A tryptophan on one helix of a thioredoxin from Syntrophothermus was the most distinctive residue of the site we will look at. Its broad indole ring offered a binder both a flat face to lean against and an NH group to hydrogen bond with.

The target sequence: MSAIIDVGTSEFVEEVLTSQLPVLVVFRAPWCGFCQLMNRVLEAIARDYDGRLKVVRVNADENRNLAAWYEVYAVPETILFVDGHEQQRITGYRERDELARMINRVIFHA

The starting design, a helical minibinder of 88 residues: GEEDEKRAREIFKMLENAREGNKLTVEEFIALGKEYLEIVDDEDKDFMPAMVYAKLKQYYGDEDNEEKEEFLAELSKNPQVKRVIASQ

Predicted starting complex, target first:
């Protein structure tokens, strides 16, 4: 059971775009209080979807070019990728059940 | 420049969505990919070849096309592309 992976620009293609699993990417920053609150939500998601979903965090301050390319203008920003393609995006803090509903709609067509 | 940055963002979106809506042929994808790589900043020059490689393989991997194979071979010289290949 792998924990959440911290990924930068140099790892993004191999960890997200070419992943065989769906990837939940969360852009965050150290100054962002809601990003800190969201860590526990992401830990629960990683446990709940172990083996079916990869959970990745990107520090938007340290990876400004990547954030710009994906038009991330606020943190936290959550993007679900499937087969290297953005499927859904949510701006702002979300509770576990809301993220799970989004993930299920995309992965299980629910 | 500012115009190059705007054009690079336009191309990025076109390459990312190449198989959505107005689908690009493999030749159109390659032409845009080459233009994109000429105009991106030095700090993006490792990430962008890897992205172009990954999308070209994903979207057109099953097409028999000599220009595609030549472009993939050229992209494969890039260190980040080598990491992508090794990770698969």
């Amino acid at each position: 059971m792998s924990a959440i992976i911290d990924v930068g620009t140099s790892e993004f293609v191999e960890e997200v775009l070419t992943s065989q699993l769906p990837v939940l990417v969360v852009f965050r920053a150290p100054w962002c209080g809601f990003c800190q609150l969201m860590n526990r939500v992401l830990e629960a998601i990683a446990r709940d979807y172990d083996g079916r979903l990869k959970v990745v965090r990107v520090n938007a301050d340290e990876n400004r070019n990547l954030a710009a390319w994906y038009e991330v203008y606020a943190v936290p920003e959550t993007i679900l990728f499937v087969d290297g393609h953005e499927q859904q995006r949510i701006t702002g803090y979300r509770e576990r059940d809301e993220l799970a509903r989004m993930i299920n709609r995309v992965i299980f067509h629910a | 420049g500012e115009e190059d940055e705007k054009r690079a963002r336009e191309i990025f979106k076109m390459l990312e969505n190449a198989r959505e809506g107005n689908k690009l042929t493999v030749e159109e994808f390659i032409a845009l990919g080459k233009e994109y790589l000429e105009i991106v900043d030095d700090e993006d020059k490792d990430f962008m070849p890897a992205m172009v490689y990954a999308k070209l393989k994903q979207y057109y991997g099953d097409e028999d096309n000599e220009e595609k194979e030549e472009f993939l071979a050229e992209l494969s010289k890039n260190p980040q592309v080598k990491r992508v290949i090794a990770s698969q």

None of these binders was made or assayed, so every structure and outcome here is a computed prediction.

That tryptophan was the target's Trp69, and the starting binder surrounded it with Ala8, Arg9, Phe12, Tyr36, Asp44 and Met48. Next door, binder Phe47, Ala50, Met51 and Val84 covered a hydrophobic patch that included target Val13, Leu17 and Leu66. Hydrogen bonds reached the target's Asn65 and its stretch from Asp83 to His85. Mutations are always in the binder, and each mutant is compared with the parent, meaning the best design up to that point.

We begin with E20K, which was expected to reduce affinity. Both the glutamate and the lysine sat in a loop and only grazed target His85. Binder Glu16 gained a hydrogen bond to target Tyr70, so the contacts offered no explanation for the decline.

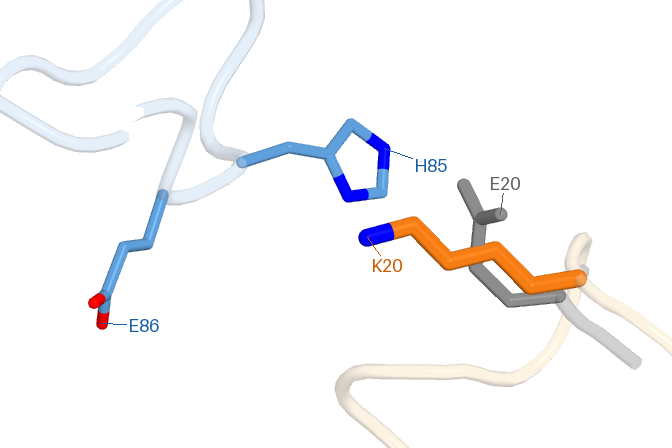
E20K beside target His85 and Glu86, with the old side chain in gray, the new one in orange and target residues in blue. Dashes in these pictures mark polar contacts in a single prediction; the text goes by what most predictions agree on, which may be fewer bonds.

The K55I mutant was far inferior by the score. Lys55, on the binder's third helix, had donated a hydrogen bond to the backbone of target Gly84. Isoleucine is shorter and its side chain has no donor, which may be why the mutant could not be placed reliably on the target.

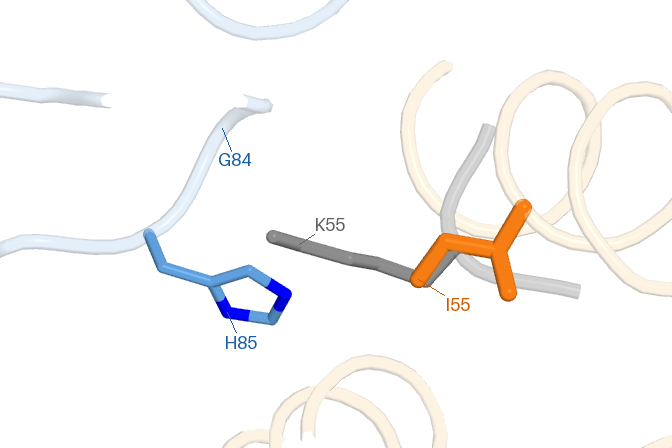
K55I with target Gly84 and His85.

R9K, E20Y and Q80E came together, and were expected to reduce affinity sharply. In the parent, Arg9 lay against target Trp69, Glu20 skimmed His85 and Gln80 rested on Ser10. The mutant's binding mode was uncertain, and with three sites changed, no single mutation could be blamed.

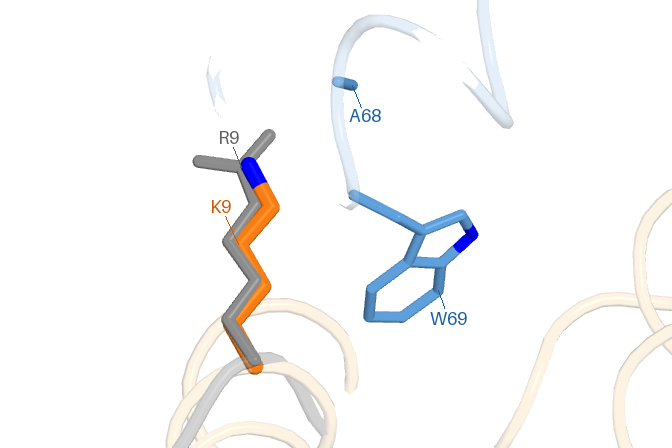
R9K near target Ala68 and Trp69, with the mutant laid onto the parent's pose.

Shortening the binder's terminal residue with Q88N gave an inferior score. The glutamine had just reached target Thr18, whereas asparagine, one methylene shorter, kept no regular contact. So faint a touch was at most a partial explanation.

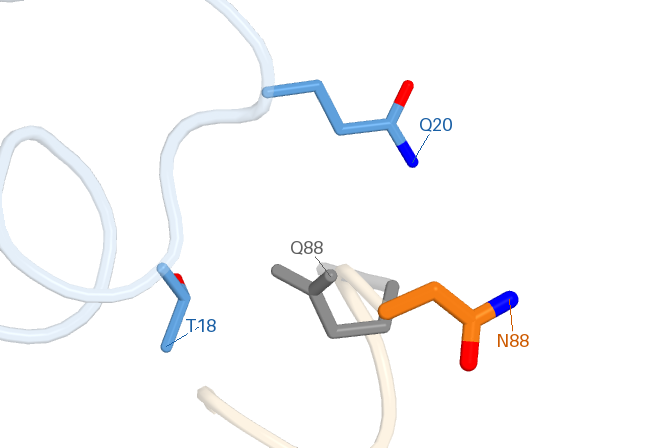
Q88N with target Thr18 and Gln20.

A large loss of affinity was expected for A50M. The methyl group of Ala50, on the third helix, had fitted against target Val13, and with methionine no dependable complex emerged. Although the patch was hydrophobic, it probably had no room here for a long side chain.

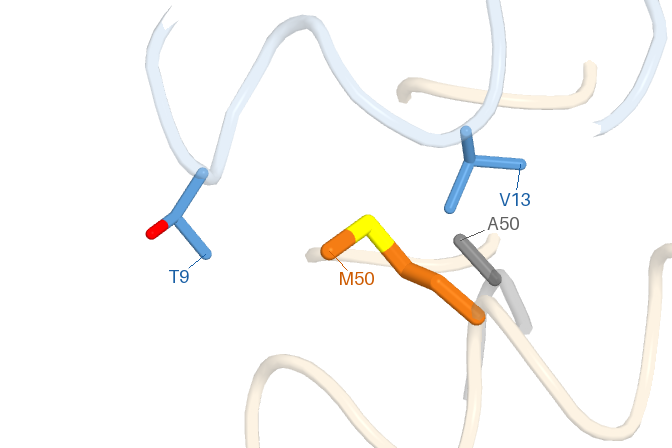
A50M with target Thr9 and Val13.

The combination of M14Q, E20K and K55R was superior by the score and became the parent. Position 14, on the first helix, stayed clear of the target, and position 20 lost its faint contact with His85. Arg55 kept the lysine's hydrogen bond to the backbone of target Gly84. E20K had been unfavorable alone, which pointed toward the other two mutations, but this mutant could not separate them.

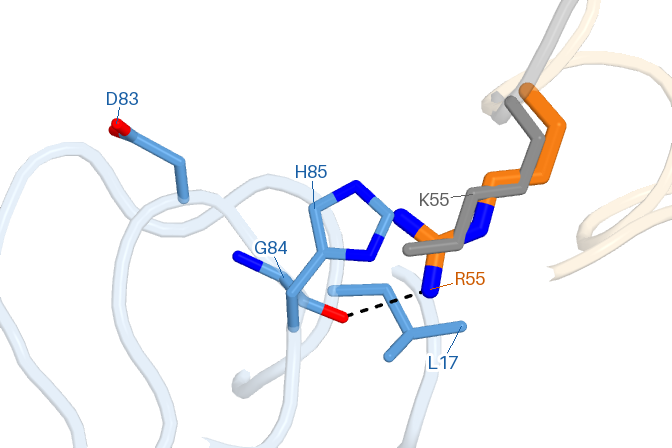
K55R among target Leu17, Asp83, Gly84 and His85.

P49K was expected to enhance affinity greatly, and it was carried forward. Neither residue at position 49 engaged the target. Elsewhere, binder Gln80 gained a hydrogen bond to the backbone of target Ser10, while binder Ser87 lost contact with Glu14. Proline lacks the backbone NH that a helix needs, so replacing it plausibly steadied the third helix, which carried much of the interface.

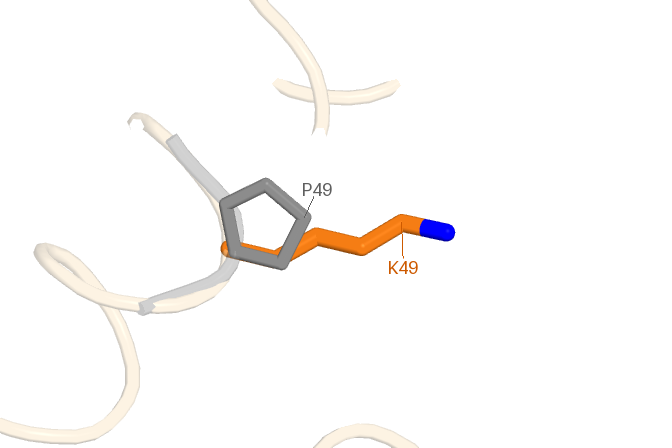
P49K, with no target residue near enough to be drawn.

With G21E, the score was essentially unchanged, and the parent stayed. This loop position made no lasting contact with the target as either glycine or glutamate, so the added charge presumably just faced solvent.

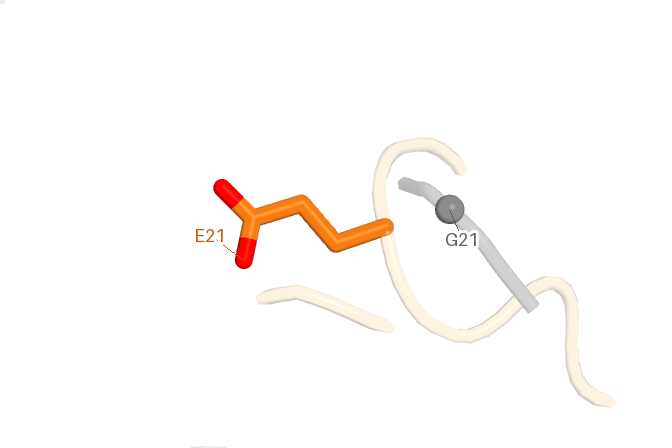
G21E, with no target residue within drawing range.

F12A proved far inferior by the score. The binder's Phe12, on the first helix, had spanned target Trp69 and Tyr70, but alanine reached only Trp69. The binder shifted, bringing its Leu15 and Glu16 onto the tryptophan. Meanwhile Phe47 lost the target's Phe12 and Val13, and Ala50 lost Val13 too. The ring therefore seemed to hold the binder in register across both parts of the site.

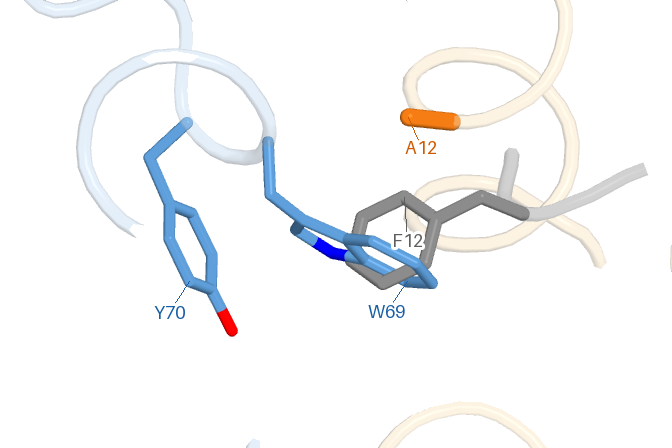
F12A with target Trp69 and Tyr70.

For E43F, the expectation was reduced affinity. In the parent, Glu43 on the third helix accepted a hydrogen bond from target Asn65, which the phenylalanine merely brushed. A nonpolar ring was apparently a poor partner for that amide.

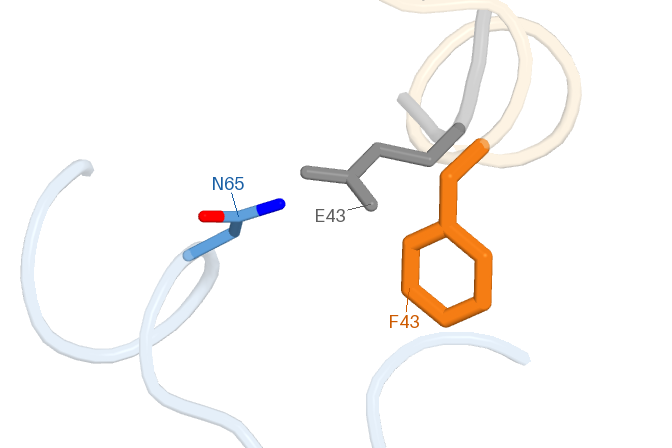
E43F beside target Asn65.

Reversing the neighboring charge with D44K was expected to reduce affinity substantially. Asp44 had both touched target Asn65 and hydrogen bonded to it. Lysine lay against Asn65 and Trp69, and binder Ser87 regained target Glu14, but the hydrogen bond was gone. The position seemed to call for a short acceptor, and the added packing did not compensate.

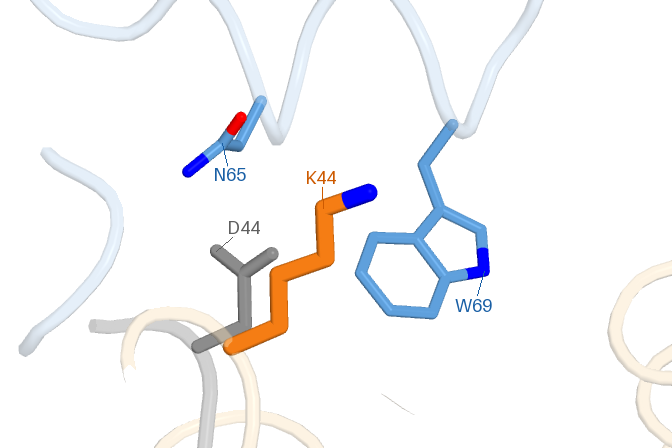
D44K with target Asn65 and Trp69.

The score put V84Y far below the parent. Val84, on the fifth helix, had nestled against target Val13, and the tyrosine mutant had no well-defined placement. As with Ala50, a larger side chain probably crowded a closely fitting surface.

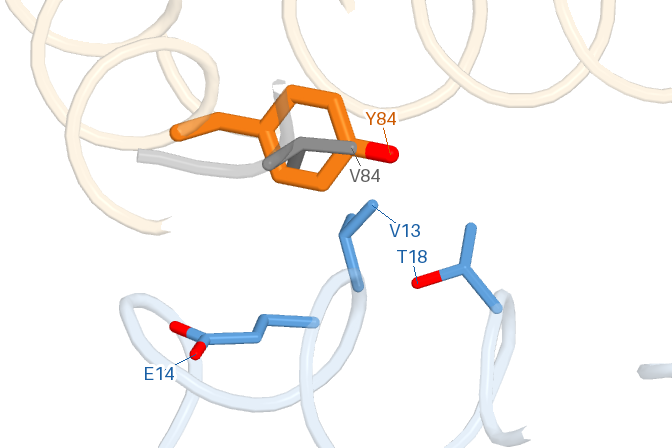
V84Y with target Val13, Glu14 and Thr18.

Back at the terminus, Q88I was inferior by the score. Isoleucine made fuller contact with target Thr18 than glutamine had, and binder Arg83 picked up packing against Glu14. These gains did not account for the result, and they remind us that more contact need not mean a better design.

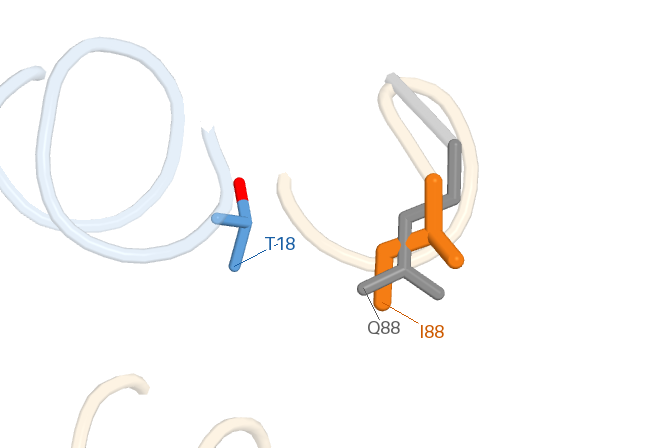
Q88I beside target Thr18.

The reversion R55K was expected to reduce affinity by a wide margin. Both residues hydrogen bonded to the backbone of target Gly84, so the bond alone did not explain the gap. Arginine's longer reach and flat guanidinium group may have suited this edge better. Because it changed only position 55, this mutant suggested that K55R had contributed to the earlier triple mutant's gain.

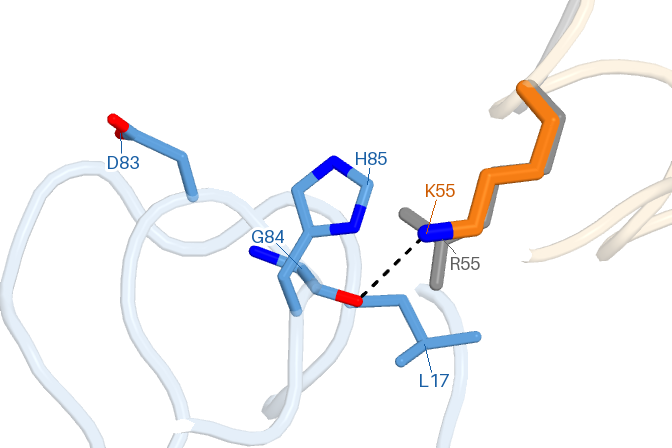
R55K among target Leu17, Asp83, Gly84 and His85.

Together, R9Q, F47G and R83Q made a mutant that was far inferior by the score. Arg9 had lain against target Trp69, Arg83 had formed a salt bridge with Glu14, and Phe47 had covered the target's Thr9, Phe12, Val13 and Leu66. No trustworthy binding arrangement remained. Trading that central ring for a helix-weakening glycine was a likely cause, though it was never examined alone.

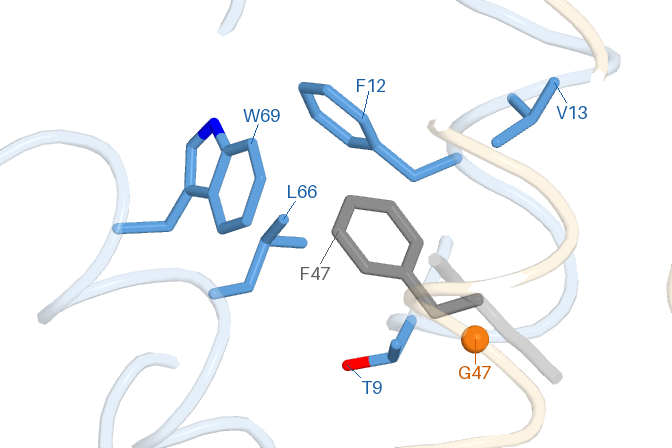
F47G with target Thr9, Phe12, Val13, Leu66 and Trp69.

A steep drop in affinity was expected from Q80N. Gln80, on the fifth helix, had rested on target Ser10 and hydrogen bonded to its backbone, while asparagine scarcely reached it. The amide was the same, so the missing length was the likely problem.

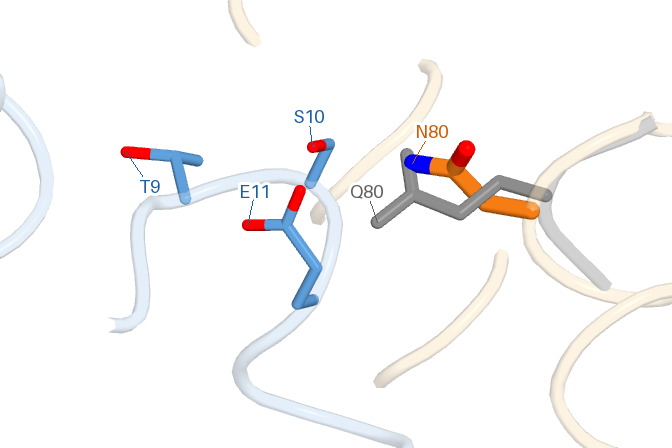
Q80N with target Thr9, Ser10 and Glu11.

Y36F was expected to enhance affinity and gave the new parent. Both rings, on the second helix, lay against target Trp69. With the hydroxyl gone, binder Asp44 gained packing and a hydrogen bond with that tryptophan. Perhaps the hydroxyl had been in the way, and removing it let the aspartate meet the indole NH.

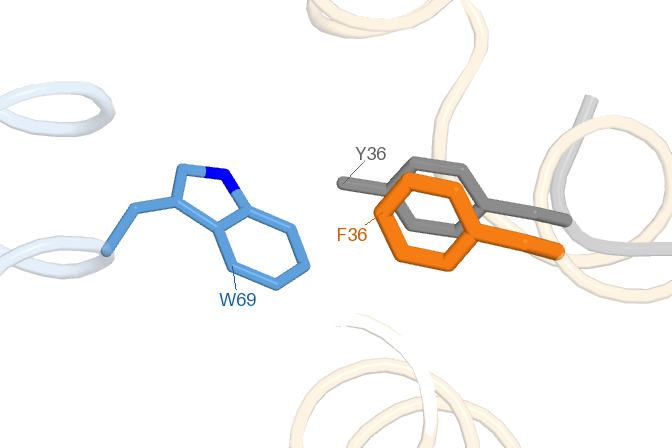
Y36F beside target Trp69.

By the score, R83Y was greatly inferior. Arg83, on the fifth helix, had formed a salt bridge with target Glu14. Tyrosine still touched that glutamate and hydrogen bonded to it, so the positive charge was probably what this acidic part of the target favored.

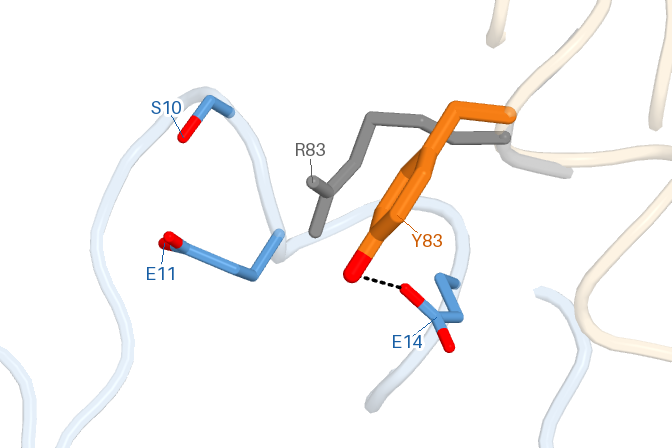
R83Y with target Ser10, Glu11 and Glu14.

R9H was expected to leave affinity about the same, and it was not adopted. In this parent, Arg9 hydrogen bonded to the backbone of target Ala68, whereas histidine leaned on Trp69. One interaction seemed to substitute for the other.

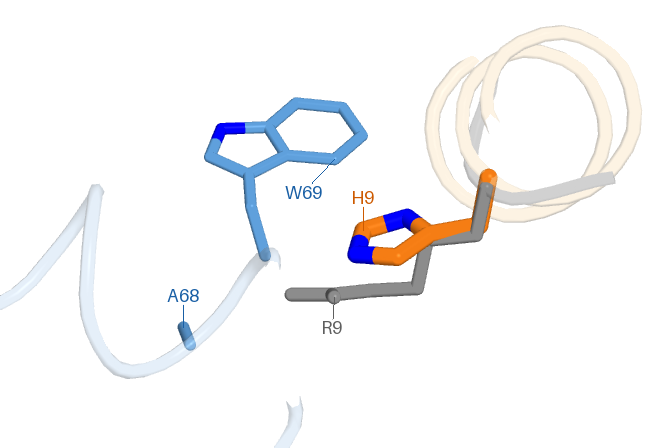
R9H with target Ala68 and Trp69.

The best design overall was therefore the Y36F mutant, which also carried M14Q, E20K, P49K and K55R. It was far superior to the start by the score, and its interface was predicted with confidence.

Its sequence: GEEDEKRAREIFKQLENARKGNKLTVEEFIALGKEFLEIVDDEDKDFMKAMVYARLKQYYGDEDNEEKEEFLAELSKNPQVKRVIASQ

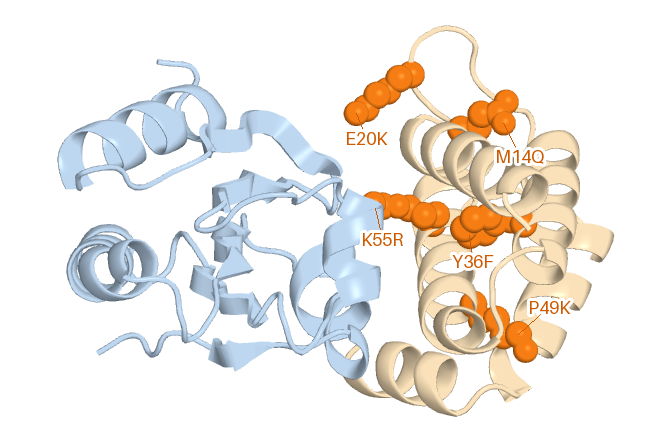
The final complex, with the target in pale blue, the binder in pale orange and side chains that differ from the start as orange spheres.

So what did this target want? Around its Trp69, the predictions favored aromatic rings at binder positions 12 and 36, with phenylalanine preferred to tyrosine at 36. Asp44 served as a short acceptor for both Trp69 and Asn65, with Glu43 also bonding to Asn65, while position 9 accepted arginine or histidine. Over the target's Val13 patch, the models kept the large Phe47 alongside the compact Ala50 and Val84.

Around the rim, the predictions favored polar side chains with the right reach and charge: Arg55 for the backbone of target Gly84, Gln80 for the backbone of Thr9 and Ser10, and Arg83 for Glu14. They argued against adding bulk beside Val13, shrinking the binder's Phe12, shortening or neutralizing those rim residues, and giving up the bonds to Asn65 for more packing. They also preferred lysine to proline at position 49, in the helix bearing so many of these contacts, even though that residue did not itself engage the target.